# Minibinder design against a MIP18 family-like protein

The target is a MIP18 family-like domain-containing protein from Bacteroidota.

Target sequence: MIISLTEPYSNEKLKAQQALYNVIDPELFVNVVDLGLIYEIAFGDDDSISVTMTLSTPHCPMGEAITNGVKNALEMTFPGKKADINLTFDPPWSFEMLTEEGRAQLGV

Starting binder, 70 residues: NFLFYLKKFLSYIIKKMNKKELKKLIKIMKKIKNILAKLYKKNGGSKKIQELLIVFMKHRQKAKQLAKAQ

Folding the sequences together gives this model.
Amino acid sequence: MIISLTEPYSNEKLKAQQALYNVIDPELFVNVVDLGLIYEIAFGDDDSISVTMTLSTPHCPMGEAITNGVKNALEMTFPGKKADINLTFDPPWSFEMLTEEGRAQLGV
Amino acid sequence: NFLFYLKKFLSYIIKKMNKKELKKLIKIMKKIKNILAKLYKKNGGSKKIQELLIVFMKHRQKAKQLAKAQ
Repeated sequence: MIISLTEPYSNEKLKAQQALYNVIDPELFVNVVDLGLIYEIAFGDDDSISVTMTLSTPHCPMGEAITNGVKNALEMTFPGKKADINLTFDPPWSFEMLTEEGRAQLGV
Repeated sequence: NFLFYLKKFLSYIIKKMNKKELKKLIKIMKKIKNILAKLYKKNGGSKKIQELLIVFMKHRQKAKQLAKAQ
């Protein structure tokens, strides 16, 4: 995910992204940002955070653990805000979404 | 479905292996992963090869965890 410094809520989005580096996929042992699982983070004027994200496979048995980890990390980072996770597989995740660090850790 | 049976087979054998066997399997799976990664790039990012890579990467990590626990 790329965050423009001129977009609305850019500082909040950067802080959110930094927090999500601590959320680890427990099967691949790489953080969700370096895996490219986070498609969008949106902050609403109503103290809402909407996260659009995916998983490495559609039937990931650890999917709930990952999405709950994202929700919890954001709500701890932004007290008083509620994070809602929008899980999607469109576009489907692929290795092209990995960061350079994620590629190095997976060896692809 | 080949991927379903492959997942089932890998999960089954990993649970039965001792630490020495797991370490050997981890090395074999790394070699298979490297071959598949080369094929993935050569075939323009085949989704089938990506799915195989994910299966081997996830089960290799599981094998590593079990080897450490023994």

All structures and binding effects here are computer predictions, not measurements.

## The two binding helices

Round 1 makes the swap I54Q in the binder's helix 3, where Ile54 rests against the target's Thr57 and Phe95. Bottom line on I54Q: poorer predicted binding. The variant cannot be placed on the target reliably, perhaps because a polar amide replaces a useful hydrophobic contact. The starting design remains the running best.

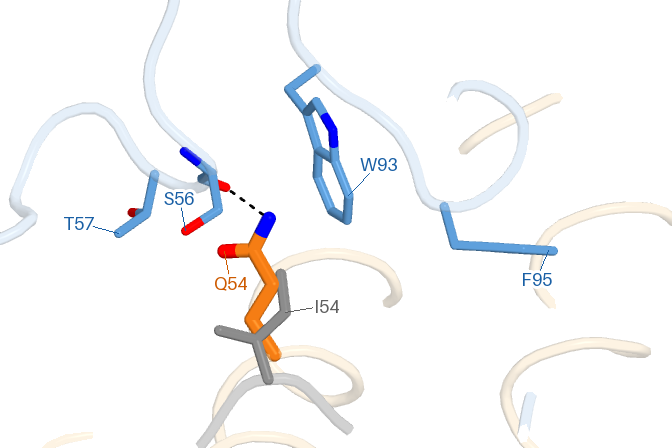
I54Q near the target's Ser56, Thr57, Trp93 and Phe95, with the old side chain gray, the new one orange and target residues blue. Dashes in these pictures mark polar contacts in a single prediction; only those that persist from model to model count as bonds in the text.

Round 2 tries A37Y in helix 2, where Ala37 only grazes the target's Gly107. Against the running best, the A37Y variant wins on predicted affinity by a wide margin. Tyr37 reaches the target's Phe95 and Val108 and hydrogen-bonds to its Arg103, while the binder's Gln50 trades a backbone bond to Phe95 for packing against Trp93. The ring probably fills space that alanine leaves empty. A37Y is carried forward.

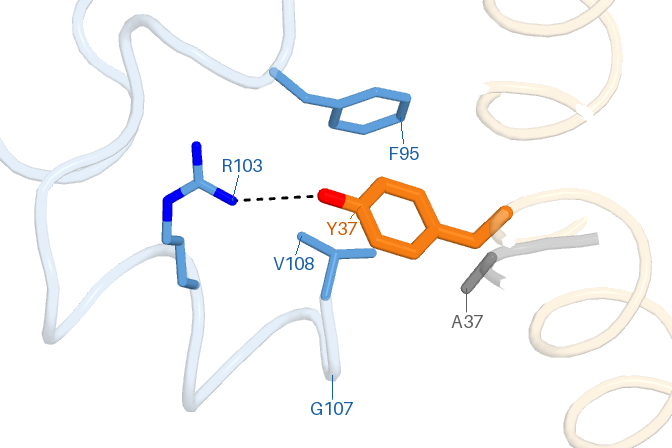
A37Y with the target's Phe95, Arg103, Gly107 and Val108.

Round 3 tests M57L at a helix 3 position that touches the target's Phe95 and Leu106. Following M57L, this binder is expected to bind the target more tightly. Leu57 has the same partners, so the contacts alone do not explain the gain, though a less flexible side chain may cost less to fix in place. M57L joins the running best.

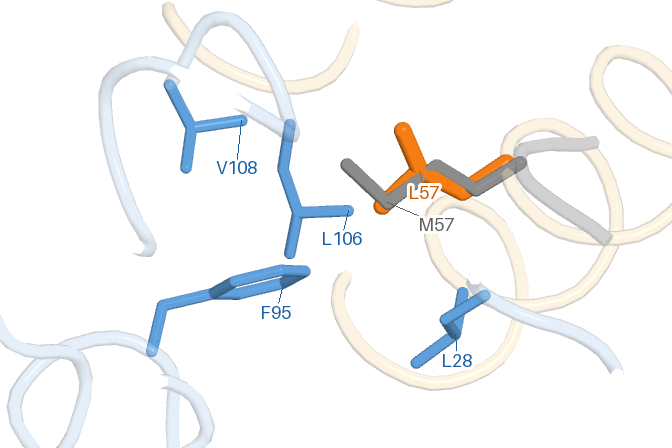
M57L with the target's Leu28, Phe95, Leu106 and Val108.

## Helix 2 and the target's C-terminal region

Round 4, K33A, removes a binder lysine that hydrogen-bonds to the backbone of the target's Gly107. Bottom line on K33A: predicted binding essentially unaffected. Ala33 makes no lasting contact, but the binder's Lys30 takes over the bond, which may cover the loss. The running best keeps Lys33.

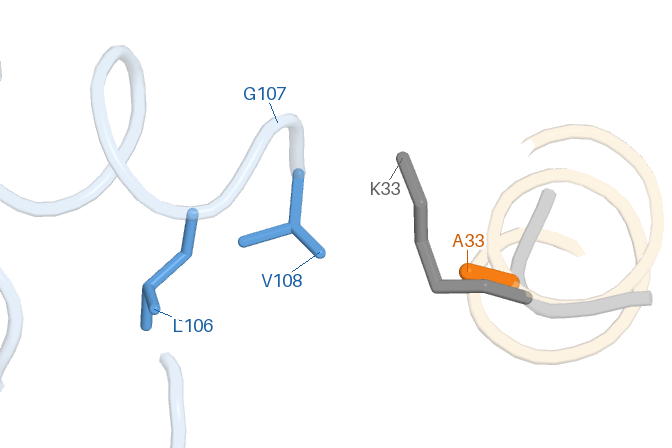
K33A with the target's Leu106, Gly107 and Val108.

Round 5, Y40N, replaces a binder ring that lies against the target's Phe95. Against the running best, the Y40N variant loses heavily on predicted affinity. Asn40 hardly reaches Phe95, and farther away the binder's Gln61 leaves the target's Phe29 for the backbone of Leu28. A short polar side chain probably leaves Phe95 poorly covered. Tyr40 stays.

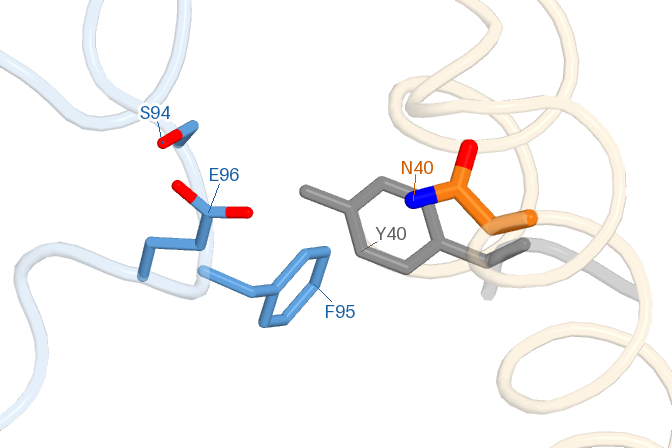
Y40N with the target's Ser94, Phe95 and Glu96.

Round 6, Y37F, takes the hydroxyl off Tyr37, which contacts the target's Phe95 and Val108 and bonds to its Arg103. Following Y37F, this binder is predicted to bind about as tightly as the running best. Phe37 keeps both packing partners without the hydrogen bond, suggesting that the ring supplies most of the benefit here. Tyr37 is retained.

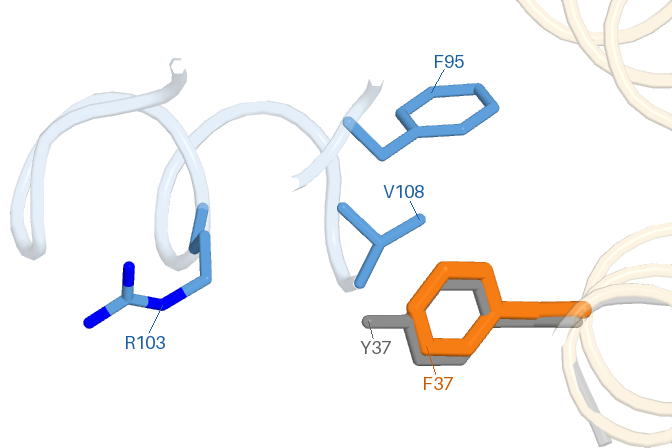
Y37F with the target's Phe95, Arg103 and Val108.

## The middle of helix 3

Round 7 combines I54L+L57I. The binder's Ile54 touches the target's Thr57, Trp93 and Phe95, and its Leu57 touches Phe95 and Leu106. Bottom line on I54L+L57I: little change in predicted binding. Leu54 exchanges Thr57 for the target's Ser56, and Ile57 keeps only Phe95. Aliphatic groups of the same size seem tolerated, although the swaps could offset each other. Neither is adopted.

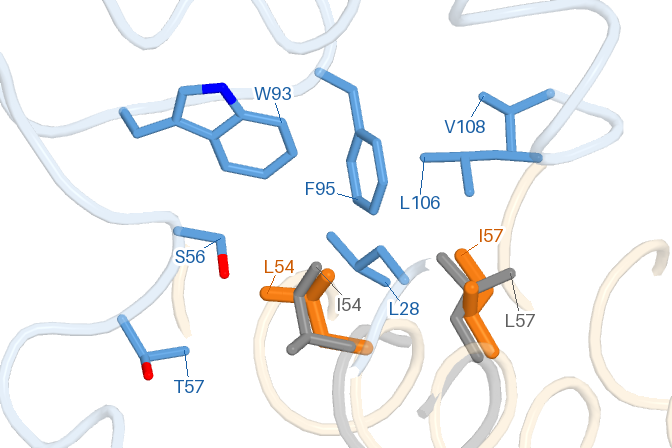
I54L+L57I with the target's Leu28, Ser56, Thr57, Trp93, Phe95, Leu106 and Val108.

Round 8, L57Q, puts an amide where leucine meets the target's Phe95 and Leu106. Against the running best, the L57Q variant loses badly on predicted affinity. No dependable bound arrangement emerges. Burying an amide between two hydrophobic side chains would likely cost it its water without offering replacement hydrogen bonds. Leu57 stays.

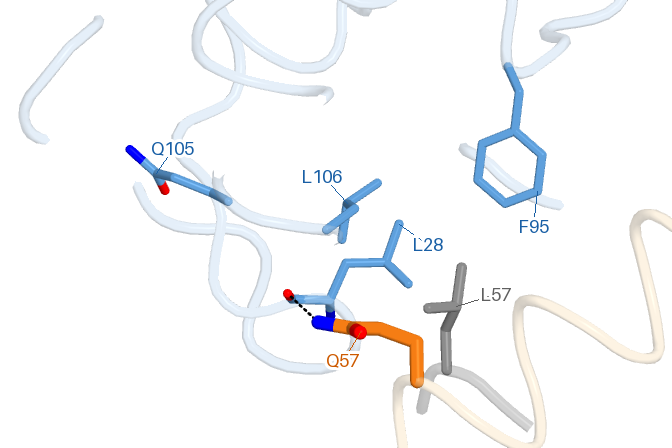
L57Q with the target's Leu28, Phe95, Gln105 and Leu106.

Round 9, L53F, enlarges another binder neighbor of the target's Phe95. Following L53F, this binder is expected to bind far less tightly. Phe53 touches Phe95 and adds the target's Val108, but the binder's Ile54 and Leu57 both lose Phe95. The ring appears to crowd its neighbors off their shared partner, and the swap is dropped.

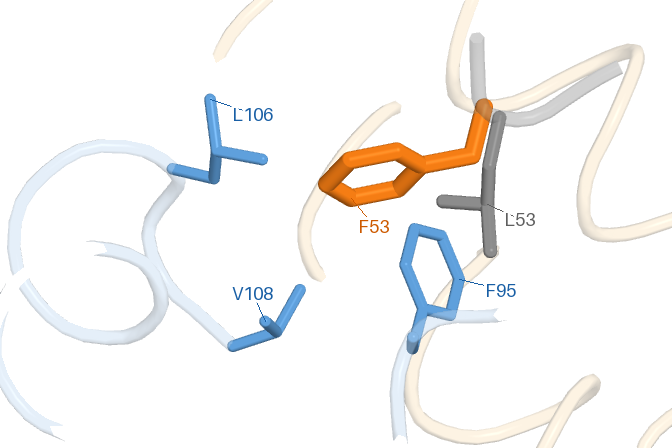
L53F with the target's Phe95, Leu106 and Val108.

## Along helix 2 and into helix 3

Round 10 tries K33P at the lysine bonded to the target's Gly107 backbone. Bottom line on K33P: weaker predicted binding. Pro33 just brushes the target's Val108, and the binder's Arg60 gains a bond to the Leu106 backbone. Since alanine is tolerated here, the likely cause is proline disturbing helix 2 rather than the missing lysine. The running best is unchanged.

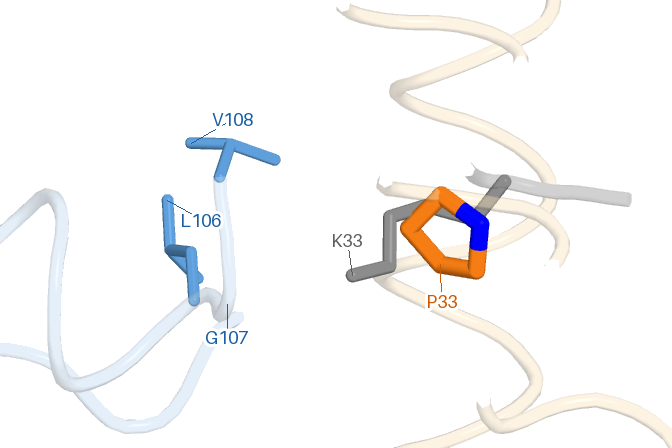
K33P with the target's Leu106, Gly107 and Val108.

Round 11 pairs Y40F+K47Y. The binder's Tyr40 leans on the target's Phe95, while Lys47, in helix 3, skims the target's Pro92. Against the running best, the Y40F+K47Y variant loses by a large margin on predicted affinity. Phe40 still meets Phe95, and Tyr47 makes only glancing contact with the target's Pro58. The contacts do not explain so large a drop, and neither swap can be singled out. Both are discarded.

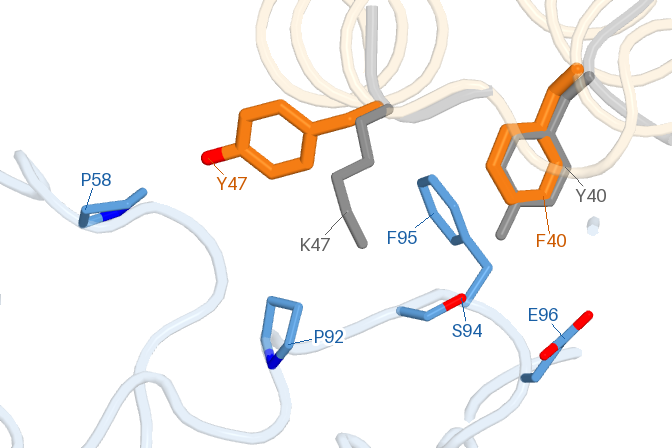
Y40F+K47Y with the target's Pro58, Pro92, Ser94, Phe95 and Glu96.

Round 12, L53N, changes the leucine beside the target's Phe95 to a polar residue of similar size. Following L53N, this binder is predicted to bind much less tightly. Asn53 still touches Phe95, but the binder's Gln50 stops packing against the target's Trp93. Asparagine is probably too polar for this spot, and it is also a poorer helix former. Leu53 is kept.

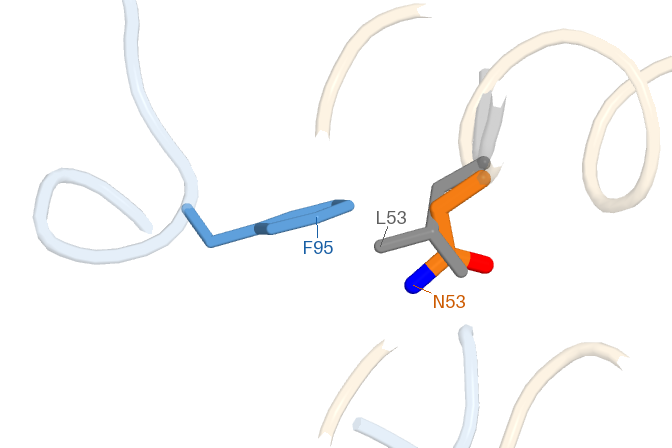
L53N with the target's Phe95.

## Helix 3 and the target's loops

Round 13 combines N34S+I54Q. The binder's Asn34, in helix 2, makes faint contact with the target's Gly107, and Ile54 sits against the target's Thr57, Trp93 and Phe95. Bottom line on N34S+I54Q: much poorer predicted binding. Ser34 holds no contact, and Gln54 gives up that packing for a bond to the target's Ser56 backbone. Round 1 casts suspicion on I54Q, but this pair cannot separate the effects. Neither is kept.

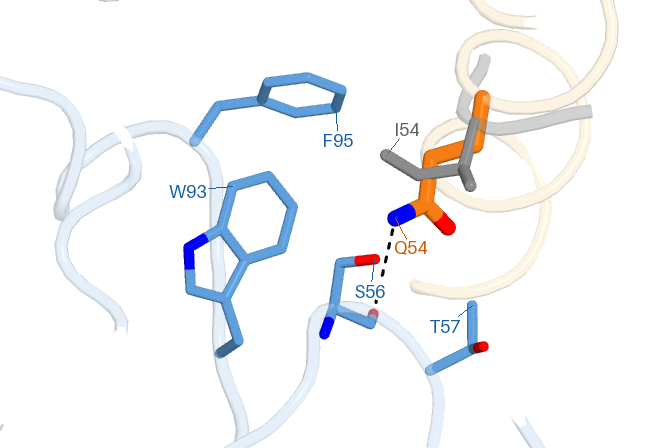
I54Q with the target's Ser56, Thr57, Trp93 and Phe95.

Round 14, I54Y, places a ring where isoleucine meets the target's Thr57, Trp93 and Phe95. Against the running best, the I54Y variant loses heavily on predicted affinity. Tyr54 hydrogen-bonds to the target's Glu27 and Ser56 and touches its Leu28, Ser56 and Thr57, but abandons Trp93 and Phe95. The binder's Lys58 also loses Leu28, and Gln61 loses Phe29. Tyrosine seems too bulky to sit where isoleucine does, and is not adopted.

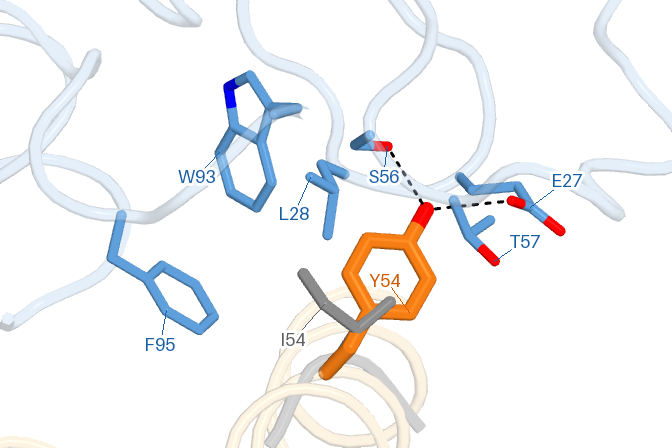
I54Y with the target's Glu27, Leu28, Ser56, Thr57, Trp93 and Phe95.

Round 15 tests Q50Y+K58H. The binder's Gln50 bonds to the target's Trp93 backbone and lies along Trp93, Ser94 and Phe95, while Lys58 touches the target's Leu28 and forms a salt bridge with Glu27. Following Q50Y+K58H, this binder is expected to bind far less tightly. The modelled complex is too uncertain to read contacts from. Losing the amide, the positive charge or both could be responsible, and both original residues stay.

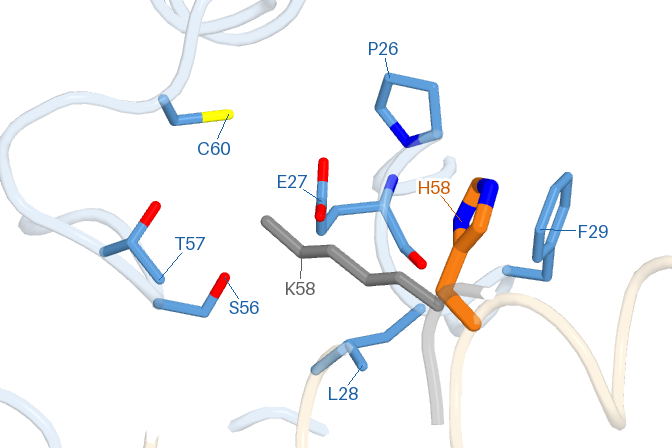
K58H with the target's Pro26, Glu27, Leu28, Phe29, Ser56, Thr57 and Cys60.

Round 16 applies I54Q alone to the running best, again replacing the isoleucine that touches the target's Thr57, Trp93 and Phe95. Bottom line on I54Q: a steep fall in predicted binding. Gln54 bonds to the target's Ser56 backbone and keeps Phe95, but loses Thr57 and Trp93. One hydrogen bond apparently cannot repay the lost hydrophobic packing, and this swap would suffice to explain round 13. Ile54 stays.

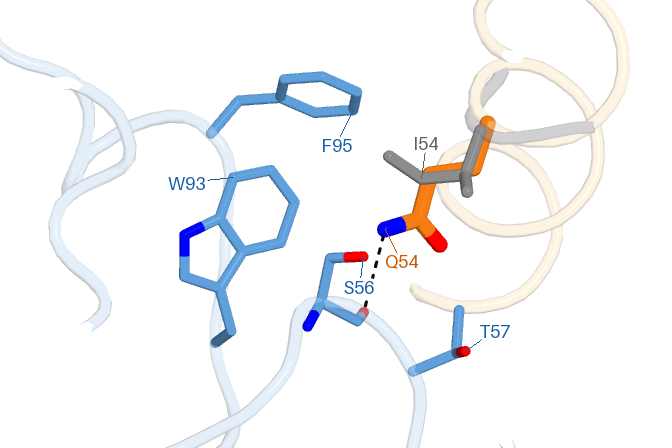
I54Q with the target's Ser56, Thr57, Trp93 and Phe95.

## Around the target's Phe95 and Glu27

Round 17 pairs K38D+L53V. The binder's Lys38, in helix 2, has no consistent partner on the target, and Leu53 touches the target's Phe95. Against the running best, the K38D+L53V variant wins on predicted affinity. Asp38 likewise stays clear of the target, and Val53 keeps Phe95. The binder's Lys33 gains a bond to the target's Leu106 backbone, and Ile54 gains contact with Ser56. Valine may let the helices settle closer, or aspartate may temper this lysine-rich binder's charge, but neither swap is tested alone. Both are carried forward.

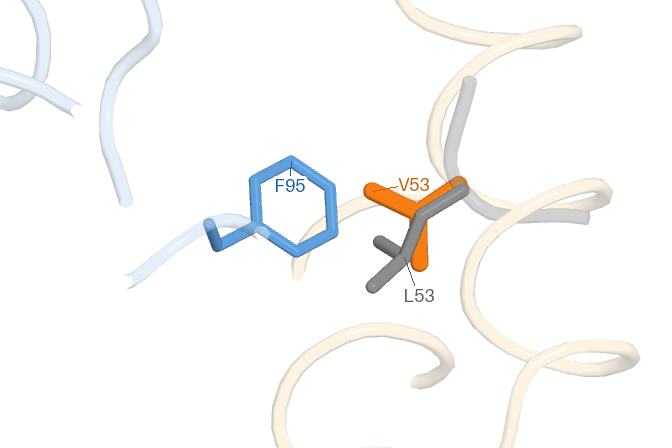
L53V with the target's Phe95.

Round 18, L57F, enlarges the leucine that meets the target's Phe95 and Leu106. Following L57F, this binder is predicted to bind much less tightly. Phe57 contacts the target's Leu28, Gln105 and Leu106 but not Phe95, and the binder's Ile54 loses the target's Ser56 and Thr57. The ring probably does not fit the space and shifts helix 3. Leu57 remains.

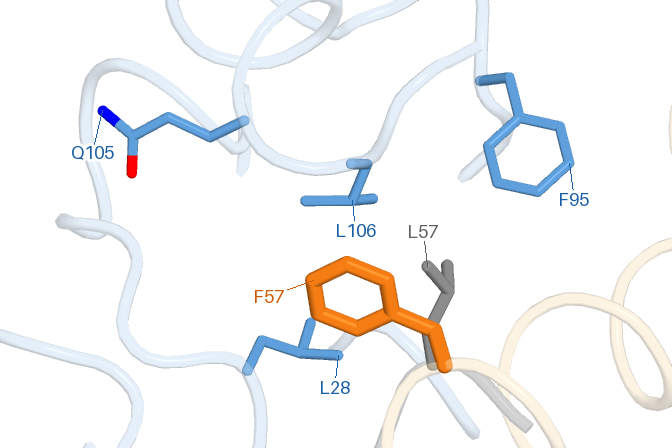
L57F with the target's Leu28, Phe95, Gln105 and Leu106.

Round 19 combines Y40W+K58E. The binder's Tyr40 rests against the target's Phe95, and Lys58 touches Leu28 and pairs with Glu27. Bottom line on Y40W+K58E: poorer predicted binding. Trp40 keeps Phe95, and Glu58 still lies along Glu27 and Leu28, but now with like charges close together. Repulsion is a plausible cause, though tryptophan may contribute. Neither swap is kept.

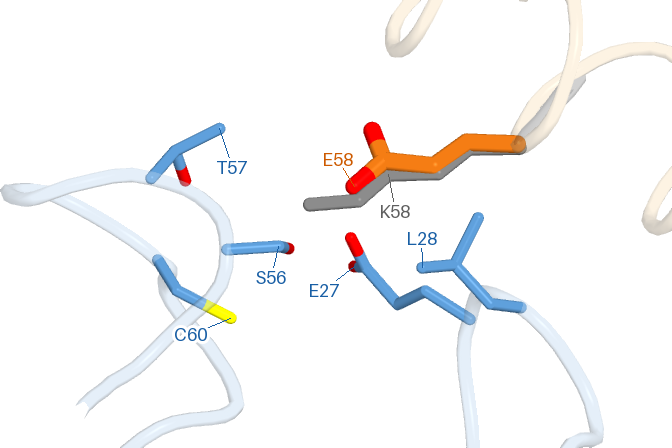
K58E with the target's Glu27, Leu28, Ser56, Thr57 and Cys60.

## What the target wants from a binder

The best design overall is that of round 17, carrying A37Y+K38D+L53V+M57L. It is predicted to bind far better than the start, with a confidently modelled interface.

Final binder: NFLFYLKKFLSYIIKKMNKKELKKLIKIMKKIKNILYDLYKKNGGSKKIQELVIVFLKHRQKAKQLAKAQ

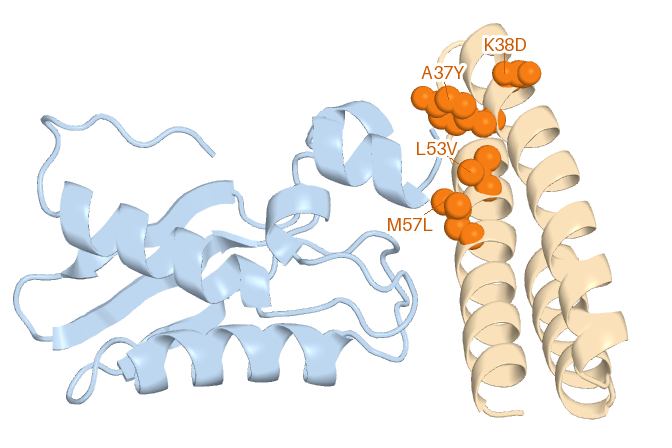
The final complex, with the target pale blue, the binder pale orange and side chains that differ from the start as orange spheres.

The predictions favor surrounding the target's Phe95 with aromatic residues from helix 2 and modest aliphatic ones from helix 3. Binder position 37 wants a ring, Tyr or Phe, and its bond to the target's Arg103 appears optional. Position 40 is best left as Tyr: Asn fares poorly, while Phe and Trp appear only in losing pairs. On helix 3, the predictions favor Val53 (tested only with Asp38), Ile54 against the target's Ser56, Thr57 and Trp93, and Leu57 against its Phe95 and Leu106.

At the edges, it is prudent to keep the binder's Gln50 at the target's Trp93 backbone and Lys58 opposite Glu27, although neither is changed alone. Lys33 looks dispensable, provided its replacement suits a helix.

The predictions disfavor both amides and aromatic rings at binder positions 53, 54 and 57, proline at 33, and probably a negative charge at 58. New contacts appear to be a poor trade when they displace the packing around the target's Phe95 and Trp93.